User: The target is a Eubacteriales protein with an IrrE N-terminal-like domain, and the binder is a 66-residue minibinder.

Target sequence: MNYEDLLNEYTDEDLIIKEKPLQSSNGRIYNNRIAIRKDMPTVDKTCTLAEELGHYYTSSGDILDQENISNRKQEHRARMWAYSKLLPLQFFVLAFKHGCRSIHETAEFLEVSEEFLVDCINAYYSKYGPFLETNGYLFMFSETGLNISKKIV

Starting binder: MKTAKERLKEVKKALKSAMKKHGWEASNGFFIYQPPKDEESLNQAIKRRAKMFELLIKYLEKKAKQ

In silico complex, binder last:
């Protein structure tokens, strides 16, 4: 999912997304308005937008939950939402099938920044542990990367 | 006394055998690697990778007993 796909799916009458000449941040959200810094590479816009959408959708729940959530926990929830949208596990399988063998190739293929990709892999390491078997693939997460093996049919 | 590199090489060979034994393609996985900045960080990264591979061998062997 790229920047244009995110804009097309999430822009509507209730959520307004605009590019602005922001100076101090890459993105911000206020109520139902998201602003994305205009002068960024498209992959950085994609990752920033997904994170702001994460804030929007993970903070629009129970008021009591919001009152008990620290800024660190809210940022973590927003990031996990962004990872699930831009980098679901199935997309790593697509990168594997394409022949990606490095962080650079994988980030380029998946249309995200290298920093976003590494942060996502680390978050999945924390969530799923070092080994995850799913859909005929074995995911091996580590602090330095990801290895994927295919089951022999 | 074996070096970290020698240990990693031995553990990688054992992992390749274990993966084939338990029905996984050993040679077709991909990985993302961030090179360490200095010699000490490189040595620690090699040791951590060897340990992770040993844990994976144990995981595969435990799963085969289920």

What does the site look like?

Reply: It comprises a strand edge around L146 to K150, a hydrophobic helical patch including F96, I103 and I121, and a sheet face carrying F131, E133 and M140. Here, residues numbered above 66 are the target's and the rest are the binder's. All structures and effects come from comparing computed models, not from measurement.

User: Would G29→K/F30→Y/Y59→L mature affinity? G29 grazes the target, F30 lies against F96, L146 and I148, and Y59 rests on F131.

Reply: No, predicted affinity erodes. K29 finds no steady partner, Y30 hydrogen-bonds to the F92 backbone, and L59 stays on F131. I32 loses its backbone bond to G145, so the strand may be disturbed.

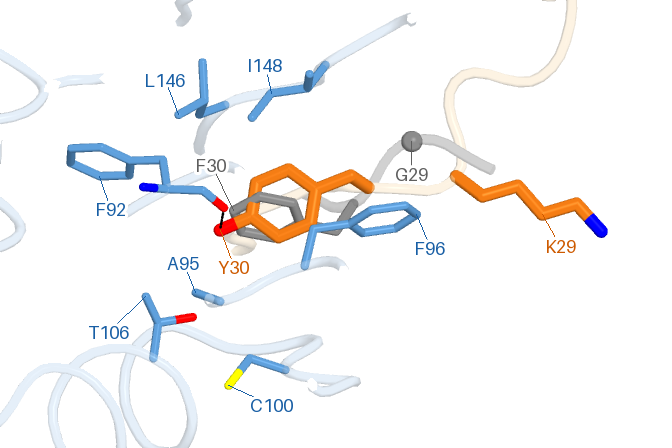
F30→Y and G29→K near target F92, F96 and I148, with old side chains gray, new ones orange and target residues blue. The close-ups each come from a single predicted structure, whose polar contacts are dashed; a bond that most other predictions lack is treated as absent in the text.

User: Does R48→S push affinity up or down? R48 forms a salt bridge with E143.

Reply: Neither direction, the models suggest. S48 has no lasting contact, so that bridge probably contributes little.

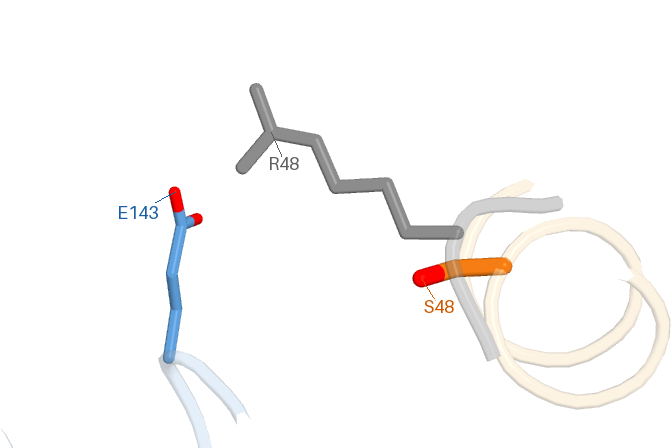
R48→S beside target E143.

User: Suppose Y33→L is introduced, where Y33 only brushes T144. What happens to binding?

Reply: Probably little change. L33 packs against I103 and I121, but I32 gives up those same partners, so gain and loss may cancel.

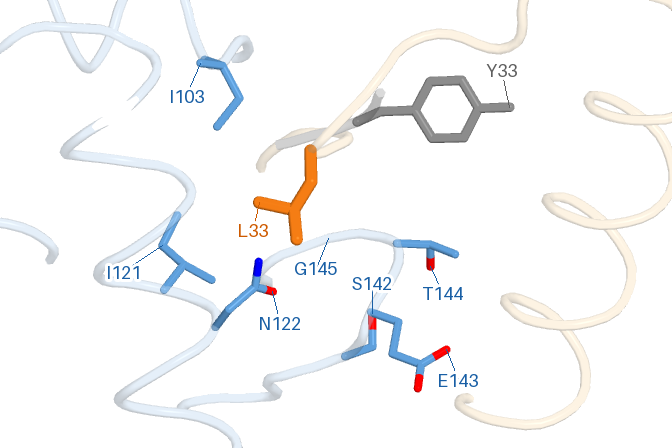
Y33→L with target I103, I121 and T144.

User: Is F30→L/L56→S/L60→K affinity-maturing? F30 sits on the F96 patch, L56 covers F131 and M140, and L60 grazes L138.

Reply: No, predicted affinity falls sharply, and the variant has no reliable modelled placement. Shrinking one hydrophobic side chain and making two others polar plausibly removes too much packing.

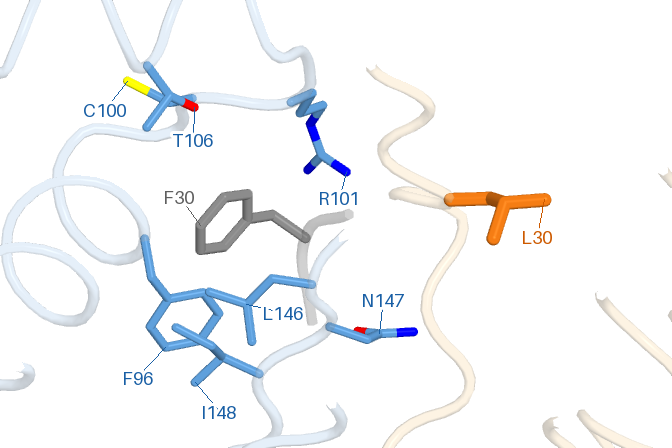
F30→L near target F96, L146 and I148, with the variant laid onto the earlier design's pose.

User: Which way does W24→Y/F30→V/L55→M move affinity? W24 spans E133, Y137, L138, K150 and K151, F30 contacts the F96 patch, and L55 meets F131.

Reply: Down, by prediction. Y24 hydrogen-bonds to E133 but loses Y137 and K150, V30 packs only against A95 and F96, and M55 keeps F131. The smaller side chains probably cover too little surface.

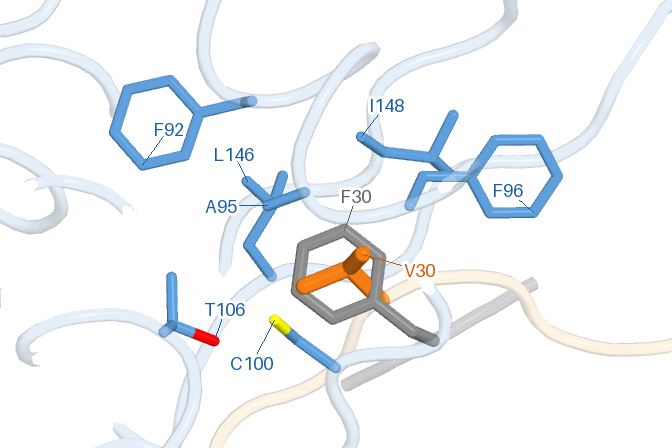
F30→V with target A95, F96 and I148.

User: What would E25→N/F30→R/L56→I do? E25 bonds to K150 backbone to backbone, F30 occupies the F96 patch, and L56 contacts F131 and M140.

Reply: Binding would likely improve, and this becomes the parent sequence. N25 and I56 keep those partners, while R30 merely skims R101, L146 and N147. P36 reaches T144 and Y59 reaches E133, but the contacts don't single out a cause.

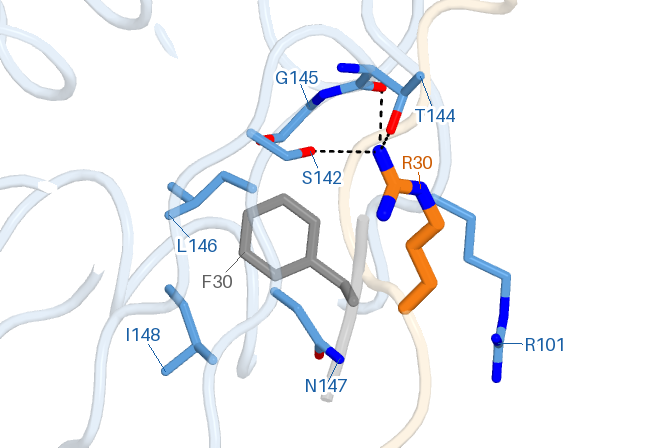
F30→R near target R101, L146 and N147.

User: Would I56→L, a reversion at the residue touching F131 and M140, mature affinity?

Reply: No, predicted affinity drops steeply. L56 touches the same pair, though P36 leaves T144. Contacts hardly explain so large an effect, but isoleucine clearly matters in this background, perhaps because branching near the backbone fits better.

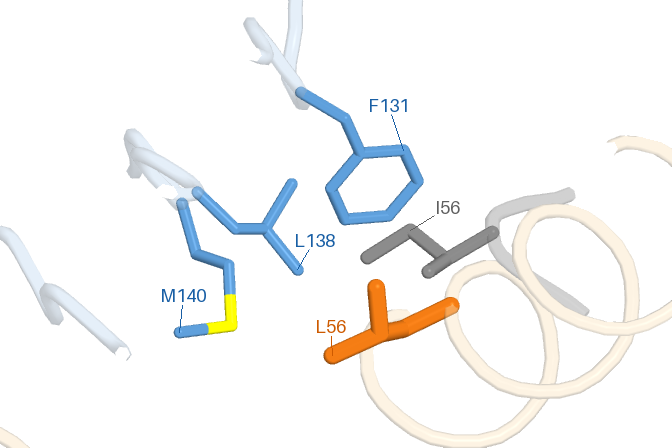
I56→L with target F131, L138 and M140.

User: Does F31→H/Q34→E/I56→Y raise or lower affinity? F31 skims F92 and L146, Q34 has a backbone bond to T144, and I56 rests on F131 and M140.

Reply: The models say lower. H31 meets N147, E34 loses the bond, and Y56 trades M140 for E133 and L138. The binder shifts and loses the G23 bond to I152, possibly to accommodate the bulky tyrosine.

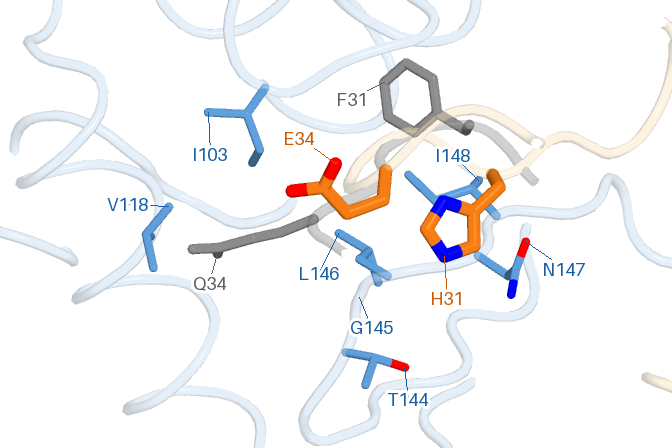
F31→H and Q34→E near target T144, L146 and N147.

User: Suppose we take M19→Q/Y33→E/F53→S. M19 brushes S149, Y33 leans on T144, and F53 grazes M140.

Reply: Binding would probably weaken greatly. Q19 still brushes S149, E33 makes a backbone bond to I103, and S53 loses contact. A charge beside the hydrophobic patch may be costly, as may polar residues in the binder's helices.

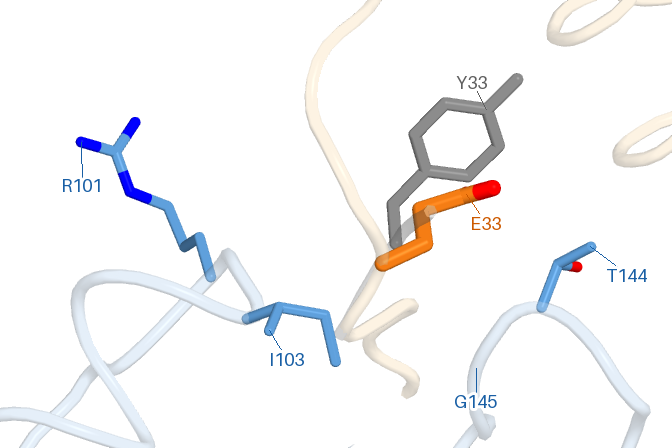
Y33→E with target I103 and T144.

User: Does S27→M/F31→L/I56→V count as maturing? S27 has no steady partner, F31 only skims the target, and I56 contacts F131 and M140.

Reply: Yes, predicted affinity rises, giving a new parent sequence. M27 packs against M140 and N147, L31 meets F96 and bonds to the L146 backbone, and V56 keeps both partners. Y33 also reaches I121. Better hydrophobic packing is a plausible reason, with the credit undivided among the three.

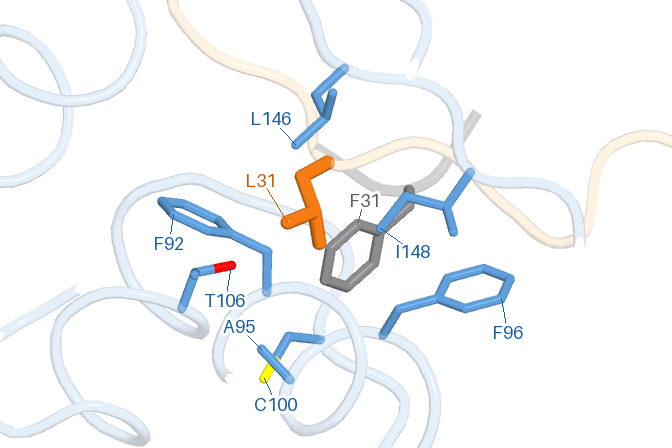
F31→L with target F92, F96 and L146.

User: I'd welcome your opinion on R49→A. R49 lies against S142.

Reply: Predicted affinity moves in neither direction. A49 hardly reaches S142, suggesting that this contact is dispensable.

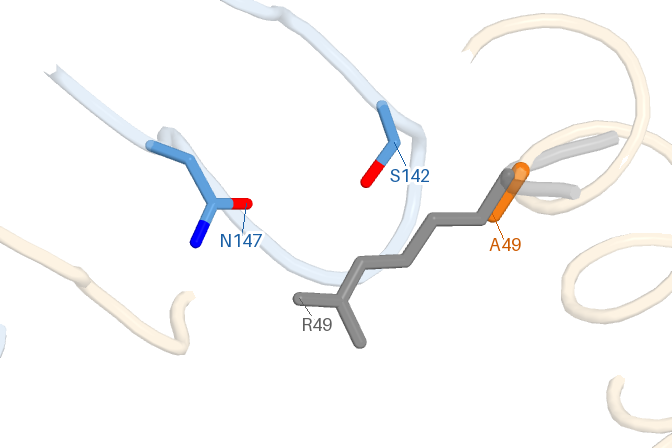
R49→A near target S142 and N147.

User: What happens with N28→F? N28 touches S149 and bonds to the I148 backbone.

Reply: Probably little change in binding. F28 keeps both and adds V93, K97, Y137 and K150, while R30 loses a hydrogen bond to T144. The backbone pairing may matter more here than the side chain.

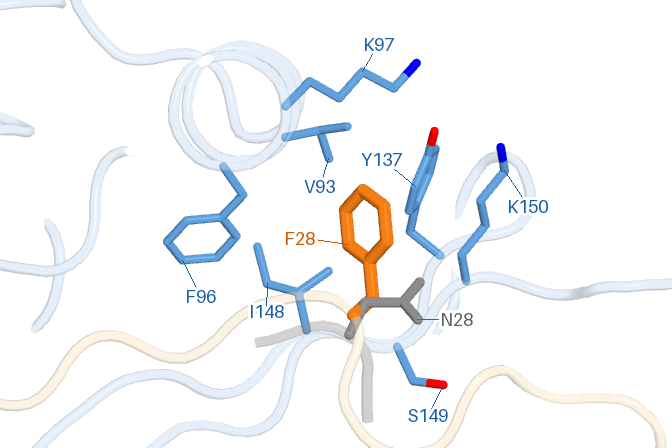
N28→F with target V93, K97, Y137 and I148.

User: Would W24→R mature affinity? W24 spreads over E133, G136 to L138, and S149 to K151.

Reply: No, predicted affinity erodes severely. R24 forms a salt bridge with E133 but packs only against K151. An ion pair apparently cannot replace the broad, flat indole ring.

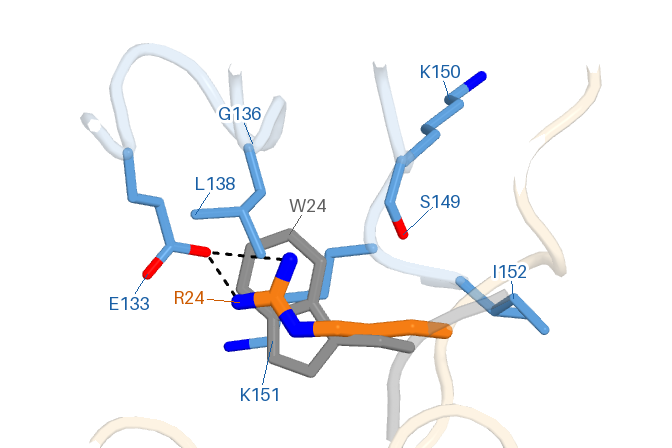
W24→R with target E133, L138 and K151.

User: Up or down for L15→A/R30→A/I32→V? L15 grazes M140, R30 touches N147 and hydrogen-bonds to T144, and I32 skims I103.

Reply: Down, in the models. A15 loses contact and A30 keeps only glancing ones. V32 settles against I103 and I121 while Y33 leaves V118 and I121, so the strand may sit less well.

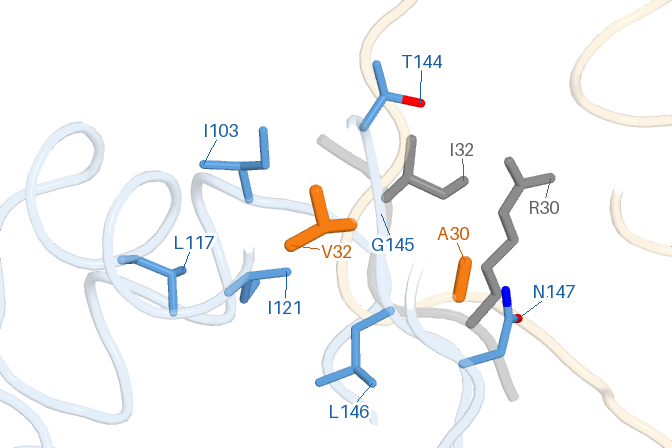
R30→A and I32→V near target I103, I121 and N147.

User: Suppose L31→N/R49→M/Y59→W goes in. L31 contacts F96 and the L146 backbone, R49 meets S142, and Y59 rests on F131 and hydrogen-bonds to E133.

Reply: Binding would probably weaken. N31 loses F96 and the backbone bond, M49 barely reaches S142, and W59 adds L138 but drops the E133 bond. Since R49→A is tolerated, positions 31 and 59 are the likelier causes.

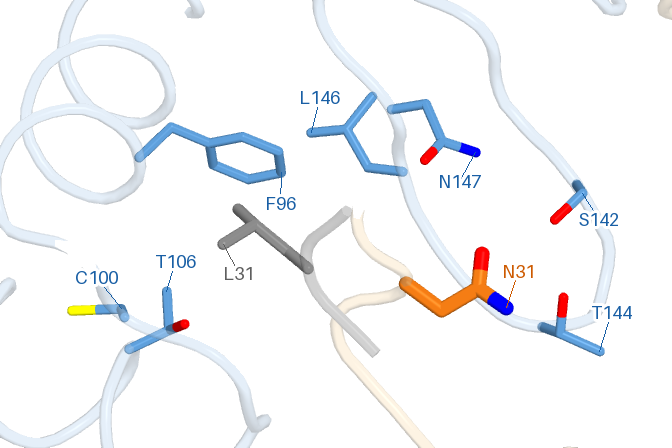
L31→N with target F96, L146 and N147.

User: Would Y33→L mature this parent sequence? Y33 now lies against I103, V118 and I121, and hydrogen-bonds to the S142, E143 and T144 backbones.

Reply: Yes, predicted affinity improves, and the variant becomes the parent sequence. L33 keeps the hydrophobic partners and the T144 bond, while L31 gains T106 and I121. The smaller side chain may let both leucines settle together, which could explain why it makes no difference earlier, with F31 present.

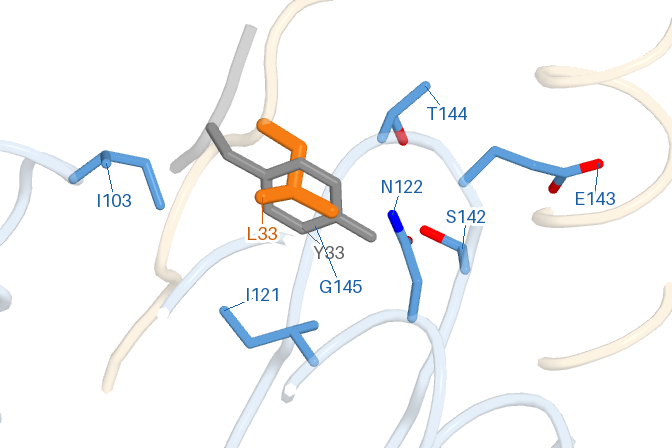
Y33→L with target I103, I121, E143 and T144.

User: Which direction for R48→K/L55→N/V56→Y? R48 pairs with E143, L55 brushes P130 and F131, and V56 contacts F131 and M140.

Reply: Far down, by prediction. K48 loses the salt bridge, N55 brushes F131, and Y56 keeps both partners and bonds to the M140 backbone. M19 loses M140 and S149, so tyrosine may be wedging the surfaces apart, though it is not tested alone.

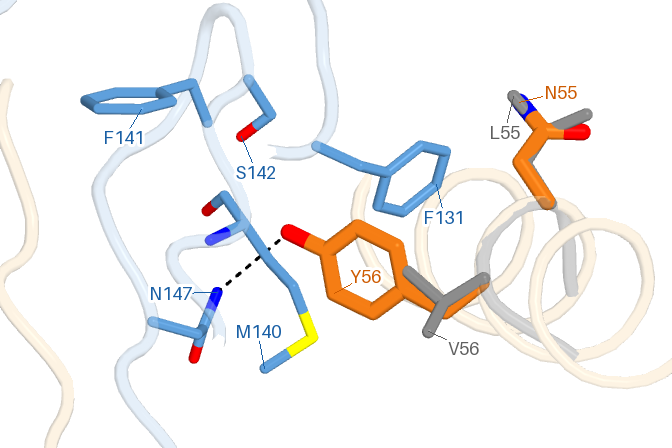
V56→Y and L55→N near target F131 and M140, with the old binder laid onto the new pose.

User: What would W24→M/R30→H/K63→R do? W24 covers the area from E133 to K151, R30 touches N147, and K63 pairs with E133.

Reply: Binding would likely weaken greatly. M24 keeps only L138, S149 and K151, H30 makes glancing contacts, and R63 retains the salt bridge. N28 also loses its backbone bond to I148. Given W24→R, the missing indole is the leading suspect.

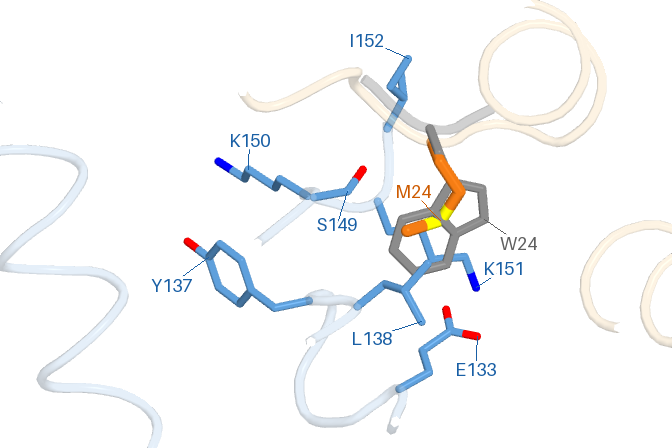
W24→M with target E133, Y137, L138 and K151.

User: Which design comes out best?

Reply: The one carrying E25→N/S27→M/F30→R/F31→L/Y33→L/L56→V. It is predicted to bind far better than the start, with a confidently modelled interface.

Final binder: MKTAKERLKEVKKALKSAMKKHGWNAMNGRLILQPPKDEESLNQAIKRRAKMFELVIKYLEKKAKQ

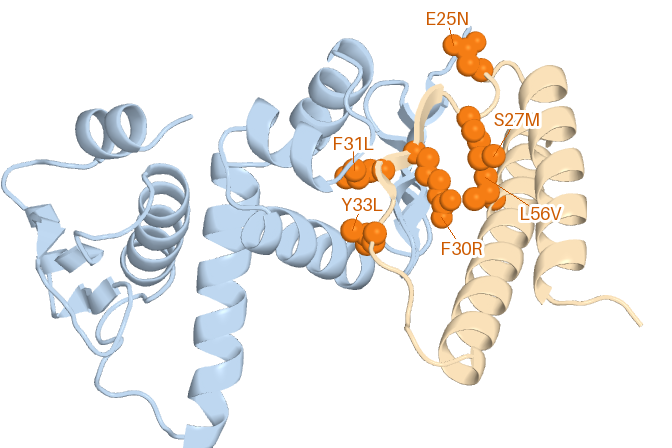
The whole final complex, with the target pale blue, the binder pale orange and side chains that differ from the start as orange spheres.

User: So what does this target want from a binder?

Reply: The predictions favor backbone pairing from binder G23 to L33 along target I152 to T144, anchored by tryptophan at 24 against Y137, L138 and K151. They favor leucines at 31 and 33 for the patch around F96, I103 and I121, and a compact, beta-branched valine or isoleucine at 56 over F131 and M140. N25, M27 and R30 belong to improved variants but are never tested singly, while the side chains at 28, 48 and 49 appear more forgiving.

The models argue against replacing W24 or restoring leucine at 56. Less certainly, because these changes come in groups, they disfavor tyrosine or serine at 56 and polar or charged side chains at 31 and 33. Extra contacts alone do not reliably improve predicted binding.